# Shaping a minibinder against a bacterial YbjN domain

The target is a bacterial YbjN domain-containing protein, or possibly one domain of it. Its binding site spans strands bearing aromatic and aliphatic side chains, their neighboring loops, and a helix with exposed acidic residues.

Target sequence: MAGFEYLKKFFQSENFRYEEEEGILSFKIQGVNYFAFTNDSPFLQIVIVCNISNKDKTKILEICNELNSDKFVTKFILRGERVWCSYEFNPSEHTSSDEFMAIFSILDKTSDEFLEKMSKL

Starting binder, 91 residues: NKDGKPTRVEIEPKPLSSSLRIRVYYGDDDPVVFNLYNVKGFGPIVNSLKGKDFSLEDAKKLLKKLGIDPDNAKEEYKKWKKEIIEEIKKQ

Co-folded model of the target and the binder:
Amino acid sequence: MAGFEYLKKFFQSENFRYEEEEGILSFKIQGVNYFAFTNDSPFLQIVIVCNISNKDKTKILEICNELNSDKFVTKFILRGERVWCSYEFNPSEHTSSDEFMAIFSILDKTSDEFLEKMSKL
Amino acid sequence: NKDGKPTRVEIEPKPLSSSLRIRVYYGDDDPVVFNLYNVKGFGPIVNSLKGKDFSLEDAKKLLKKLGIDPDNAKEEYKKWKKEIIEEIKKQ
Repeated sequence: MAGFEYLKKFFQSENFRYEEEEGILSFKIQGVNYFAFTNDSPFLQIVIVCNISNKDKTKILEICNELNSDKFVTKFILRGERVWCSYEFNPSEHTSSDEFMAIFSILDKTSDEFLEKMSKL
Repeated sequence: NKDGKPTRVEIEPKPLSSSLRIRVYYGDDDPVVFNLYNVKGFGPIVNSLKGKDFSLEDAKKLLKKLGIDPDNAKEEYKKWKKEIIEEIKKQ
């Protein structure tokens, strides 16, 4: 979709490496793994995936709900043994390099906050 | 050290969460990243990381104690990536 193509153009213009498989981009920014995709939606999703094992799922969902209530533009989703920190938006040809980099930073910092809360369980 | 063997390991402790972010490098390739939380023996691990440079062999021993085979980390990462891609496709 259009948003997917704008992210690819950003990577190409900045010489960032990425891999594309079946409509999904995988890439690293400063050693942090990200995935980006649309799944035929109008929104581009960029995610960090946190592995979770052997934890009380009710308390994990409470942490997700707390962060979802506290944060403006990210959401946390528990899927099986993993928590997905997602940033969803519609980029355009006017989306700047600084905007993309800010999104990666927000995801990294917010996922770290999730891990901090998890450690208190 | 080129044939799937790590050339550098970075271990970033996060004390408030008792978590470790571990980056395993294979030359100039992007590192394989592991995020471990609620790490048993976190305090002693952080103490062993303090001071002067932590050798590659020291890091490999630590990774094995944490259940990560550094000589197999690249394949574990590829497996993980494919699992995530399959989960995205199910959405």

All structures and effects here are computed, not measured, with each effect drawn from a comparison of predicted interfaces. Every round makes one binder mutation in the best design so far, called the reference.

## 1. Serine 17 to histidine

Binder Ser17 sits in a loop against target Glu116. The mutation leaves the score essentially level, so the reference stands. Histidine touches target Asp112 and Glu116, hydrogen bonding to the former's backbone and to the latter. Exposed hydrogen bonds may simply replace those made with water.

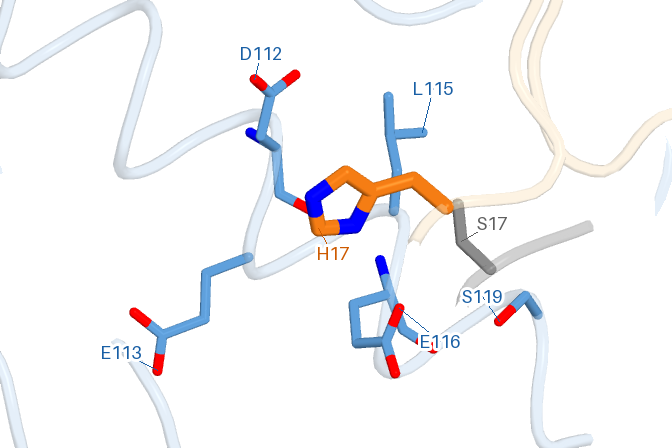
Serine 17 to histidine near target Asp112 and Glu116, with the old side chain gray, the new one orange and target residues blue. Throughout, dashed lines are the polar contacts of just the one model drawn; the discussion ignores those that don't recur across predictions.

## 2. Leucine 16 to lysine

In the same loop, binder Leu16 only grazes target Glu116 and Ser119. Lysine brings a large predicted gain and enters the reference. It rests against Glu116, while binder Arg21 gains contact with target Gly31. No salt bridge appears, but a positive side chain probably suits this acidic helix better than a greasy one.

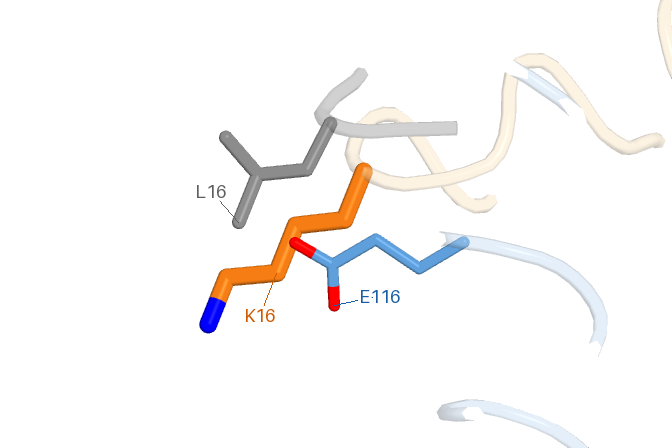
Leucine 16 to lysine, with target Glu116.

## 3. Lysine 16 to proline

Binder Lys16 lies against target Glu116. Proline is inferior by the score, and lysine stays. The ring still touches Glu116, but binder Tyr77 loses its hydrogen bond to target Asn33. Proline is uncharged like the original leucine and also constrains the backbone, either of which may matter.

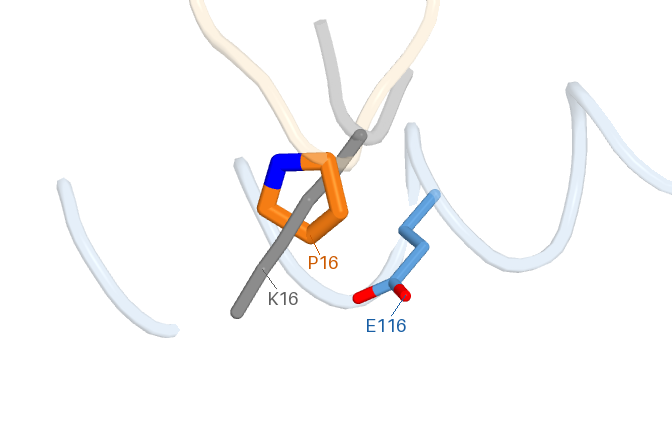
Lysine 16 to proline, with target Glu116.

## 4. Aspartate 28 to glutamate

Binder Asp28 occupies a loop with no consistent target contact. The prediction hardly moves, and the mutation is set aside. Glutamate also stays clear of the target, and it preserves the charge, so little would be expected to change.

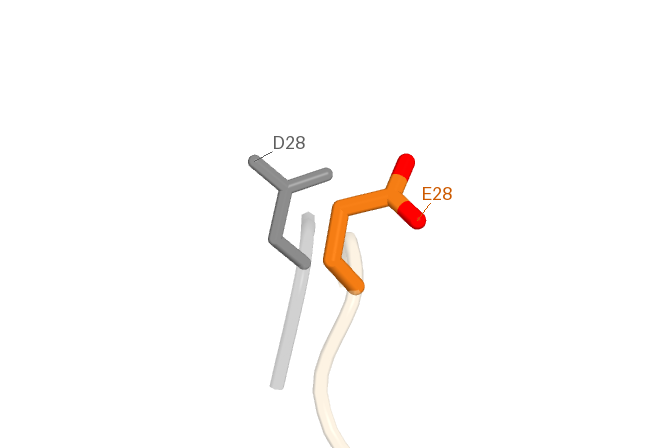
Aspartate 28 to glutamate, with no target residue close enough to draw.

## 5. Serine 17 to methionine

In the current reference, binder Ser17 touches target Leu115. The result is a predicted loss, so serine remains. Methionine merely brushes target Asp112. Binder Tyr77 gains a hydrogen bond to target Lys28, but binder Asp30, Val33 and Tyr37 lose contacts with target Arg17, Asn33 and Cys50, respectively. The long side chain may disturb how the binder sits.

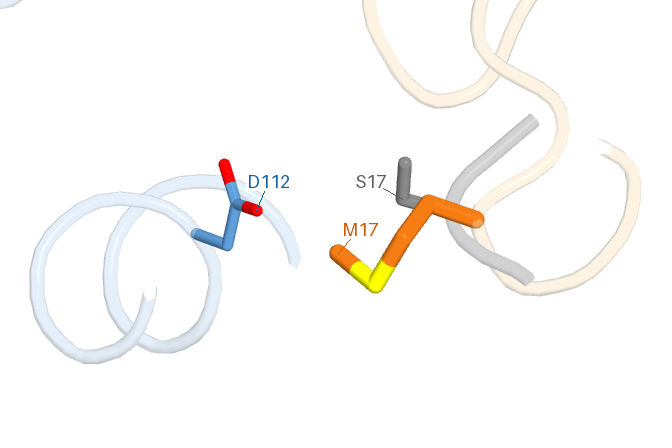
Serine 17 to methionine by target Asp112, with the old binder laid onto the new pose.

## 6. Serine 17 to tryptophan

The starting point is again binder Ser17 against target Leu115. Tryptophan is far inferior by the score and is dropped. It lies on target Asp112 and Glu116, while binder Lys16 loses Glu116. A new hydrogen bond from binder Trp80 to target Asn51 does not compensate. The bulky, largely nonpolar ring probably suits these acids poorly and displaces the lysine.

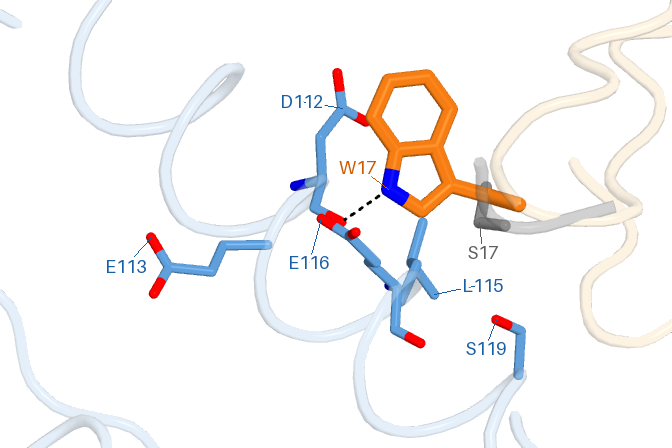
Serine 17 to tryptophan near target Asp112, Leu115 and Glu116.

## 7. Isoleucine 84 to threonine

Ile84, on the binder's third helix, nestles among target Phe35, Val49, Arg82 and Trp84. A large predicted loss follows, and isoleucine stays. Threonine reaches only Phe35, suggesting that a smaller, polar side chain underfills this mostly hydrophobic pocket. New polar links, from binder Tyr77 to target Lys28 and binder Glu87 to target Arg82, fall short of making up for it.

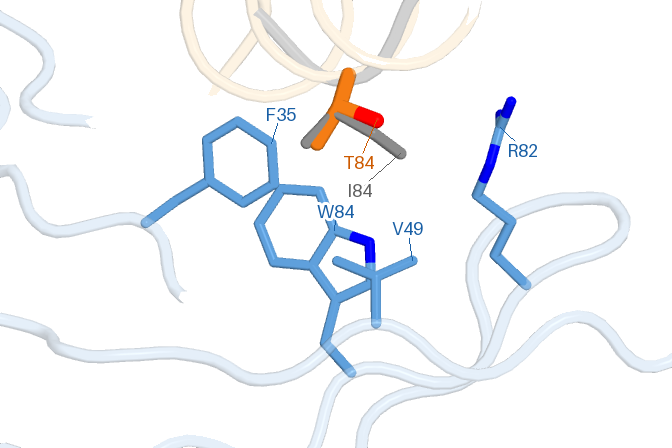
Isoleucine 84 to threonine among target Phe35, Val49, Arg82 and Trp84.

## 8. Asparagine 38 to aspartate

Binder loop residue Asn38 makes only glancing contact with target Lys55 and Ser119. Aspartate is superior by the score and joins the reference. It settles against Lys55 in a salt bridge, and binder Glu87 forms one with target Arg82. The likely benefit is a complementary charge added with almost no change in shape.

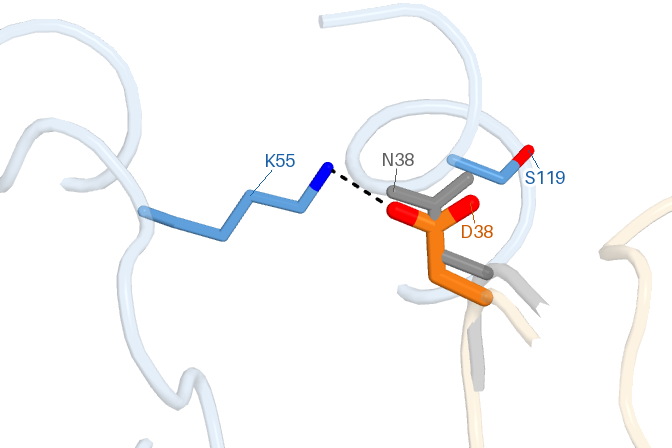
Asparagine 38 to aspartate, with target Lys55 and Ser119.

## 9. Tyrosine 37 to arginine

Next door, binder Tyr37 lies against target Cys50 and Leu115. The predicted loss is large, so tyrosine is retained. Arginine keeps Leu115 but gives up Cys50, and binder Ser17 loses its contact with Leu115. A flexible, charged side chain probably covers this nonpolar patch less well than a flat ring.

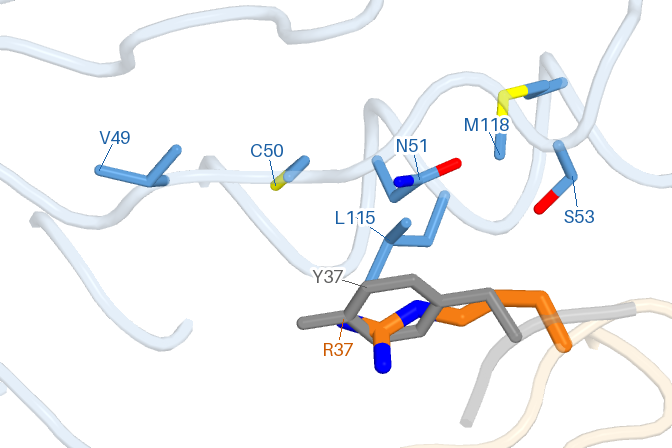
Tyrosine 37 to arginine near target Cys50, Leu115 and Met118.

## 10. Isoleucine 88 to tyrosine

On the third helix, binder Ile88 contacts target Ile24, Phe35, Phe37 and Trp84, and its backbone hydrogen bonds to target Asn39. This variant is far inferior by the score and is discarded. Tyrosine loses Phe35 and the backbone bond. Contacts also rearrange farther away: binder Asp30 loses its salt bridge to target Arg17, while binder Lys81 gains one to target Glu21. The ring seems too large for the pocket and may shift the binder.

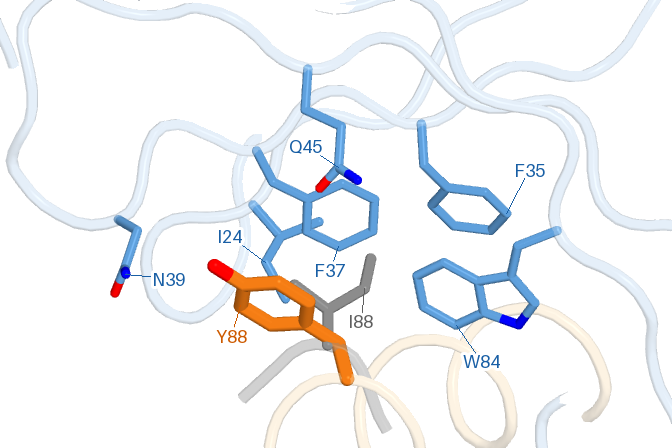
Isoleucine 88 to tyrosine among target Ile24, Phe35, Phe37, Asn39 and Trp84.

## 11. Glutamate 87 to tyrosine

Binder Glu87, on the same helix, forms a salt bridge with target Arg82 and leans on target Trp84. Tyrosine produces a large predicted loss and is not kept. The variant cannot be placed reliably on the target, so its contacts are unknown. Lost charge and added bulk are both plausible causes.

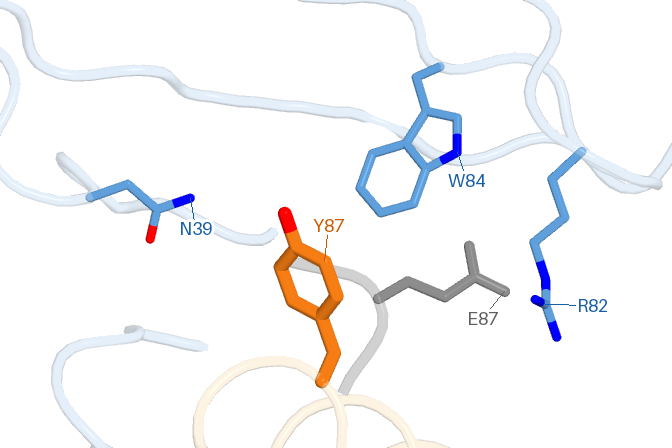
Glutamate 87 to tyrosine near target Asn39, Arg82 and Trp84, with the variant laid onto the earlier design's pose.

## 12. Lysine 89 to leucine

Near the end of that helix, binder Lys89 makes a salt bridge with target Glu22. The outcome is roughly a tie, and lysine remains. Leucine touches target Glu22 and Ile24, and binder Glu86 no longer sits close to the like-charged Glu22. New hydrophobic contact and reduced repulsion may offset the missing bridge.

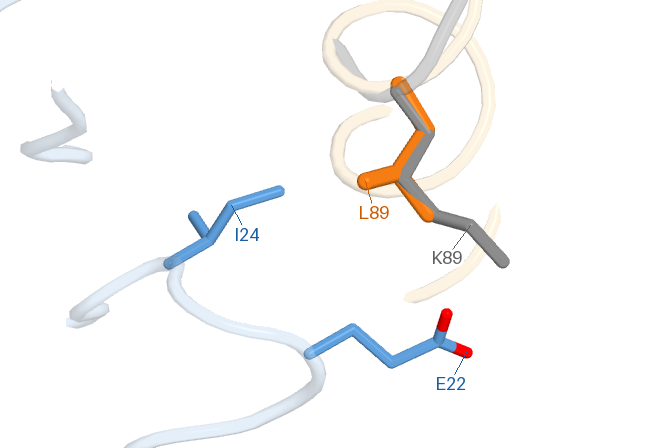
Lysine 89 to leucine, with target Glu22 and Ile24.

## 13. Serine 17 to leucine

Binder Ser17 now touches both target Leu115 and Glu116. Leucine comes out inferior by the score, leaving the reference unchanged. It keeps those neighbors and adds target Asp112, so contacts alone do not explain the loss. Like methionine and tryptophan, it may shield acidic groups from water without offering them enough in return, whereas histidine supplied hydrogen bonds.

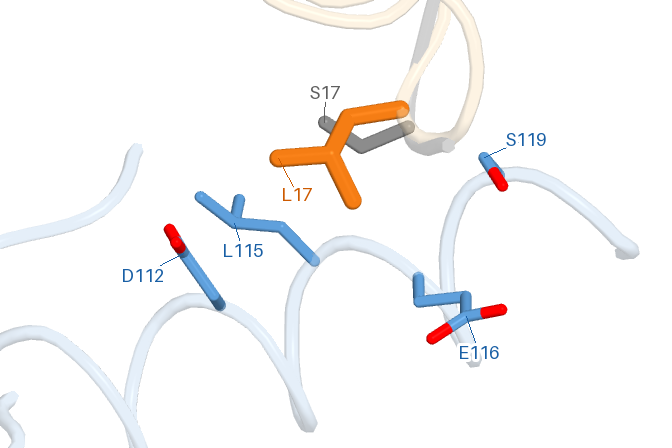
Serine 17 to leucine near target Asp112, Leu115 and Glu116.

## 14. Asparagine 35 to aspartate

Asn35, on the binder's third strand, hydrogen bonds to the backbone of target Gly31. The mutation gives a large predicted loss, and asparagine stays. Aspartate holds no lasting contact; binder Ile85 also loses target Phe35, and binder Glu87 its bridge to target Arg82. Asparagine probably donates to a backbone carbonyl here, which a carboxylate cannot do.

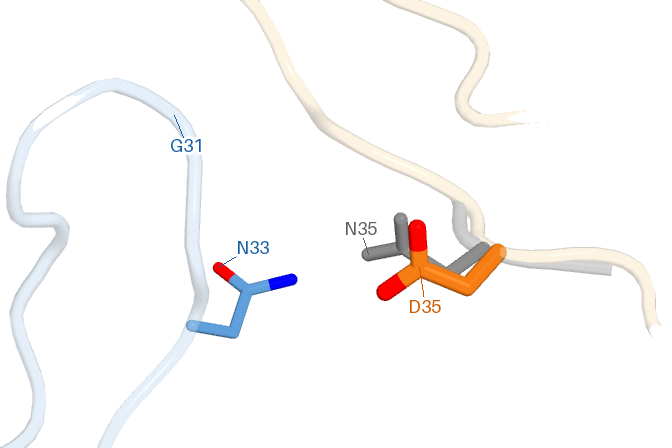
Asparagine 35 to aspartate, with target Gly31 and Asn33.

## 15. Lysine 14 to proline

Lys14, on the binder's first strand, forms a salt bridge with target Asp112. By the score, proline is far inferior, and lysine is kept. Proline does not engage the target, and other contacts go too, including the bridge from binder Asp38 to target Lys55, although new hydrogen bonds appear elsewhere. Both the missing charge and a distorted strand could contribute.

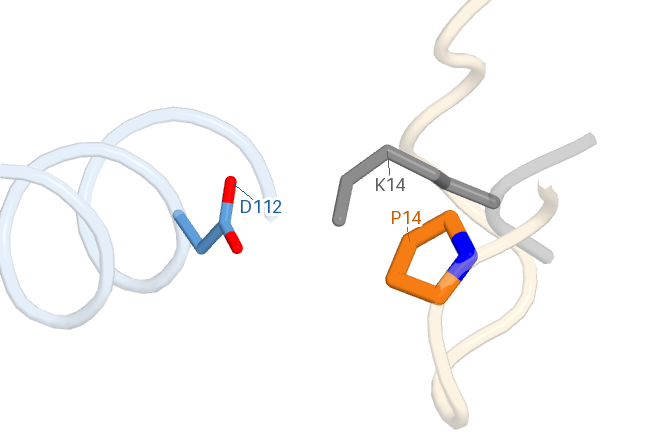
Lysine 14 to proline, with target Asp112.

## 16. Serine 48 to isoleucine

Ser48, on the binder's first helix, has no persistent contact with the target. Isoleucine yields a predicted gain and enters the reference. It does not engage the target either, so the interface contacts offer no explanation. It might steady the binder's own fold.

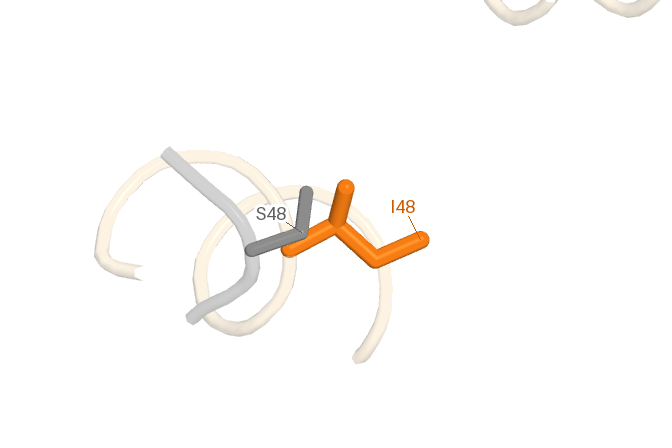
Serine 48 to isoleucine, with no target residue close enough to draw.

## The final design and what the target wants

The best design combines leucine 16 to lysine, asparagine 38 to aspartate and serine 48 to isoleucine. It is far superior to the start by the score, and its interface is predicted with confidence.

Final binder: NKDGKPTRVEIEPKPKSSSLRIRVYYGDDDPVVFNLYDVKGFGPIVNILKGKDFSLEDAKKLLKKLGIDPDNAKEEYKKWKKEIIEEIKKQ

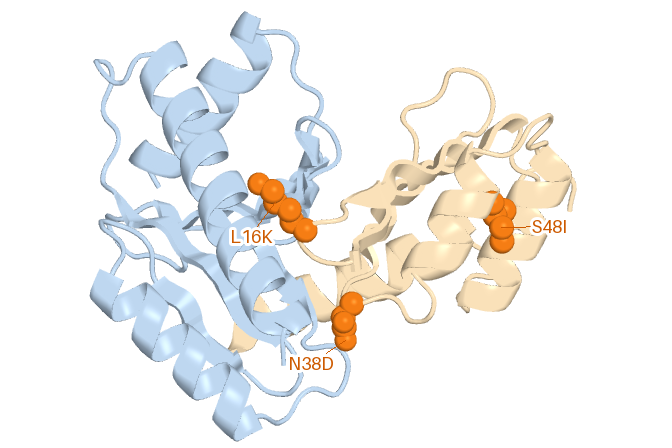
The final complex, with the target pale blue, the binder pale orange and side chains that differ from the start as orange spheres.

The predictions favor a closely fitted hydrophobic center, with binder Ile84 and Ile88 against the strand surface around target Phe35 and Trp84. Binder Trp80 and Ile85 flank them, though neither was varied. Binder Tyr37 supplies an aromatic ring over target Cys50, Leu115 and Met118, and binder Asn35 a likely hydrogen bond donor for the backbone of target Gly31.

Around this center, the predictions favor complementary charges: binder Lys14 and Lys16 by target Asp112 and Glu116, and binder Asp38 by target Lys55. Binder Glu87 is preferred to tyrosine, although its bridge to target Arg82 comes and goes and is absent from the final model. Away from the interface, isoleucine is favored over serine at binder position 48, while positions 28 and 89 tolerate the substitutions tried.

The changes to avoid, on these predictions, are larger hydrophobic side chains at binder position 17, proline at 14 or 16, an acid at 35, arginine at 37, a smaller polar residue at 84 and a bulky ring at 88.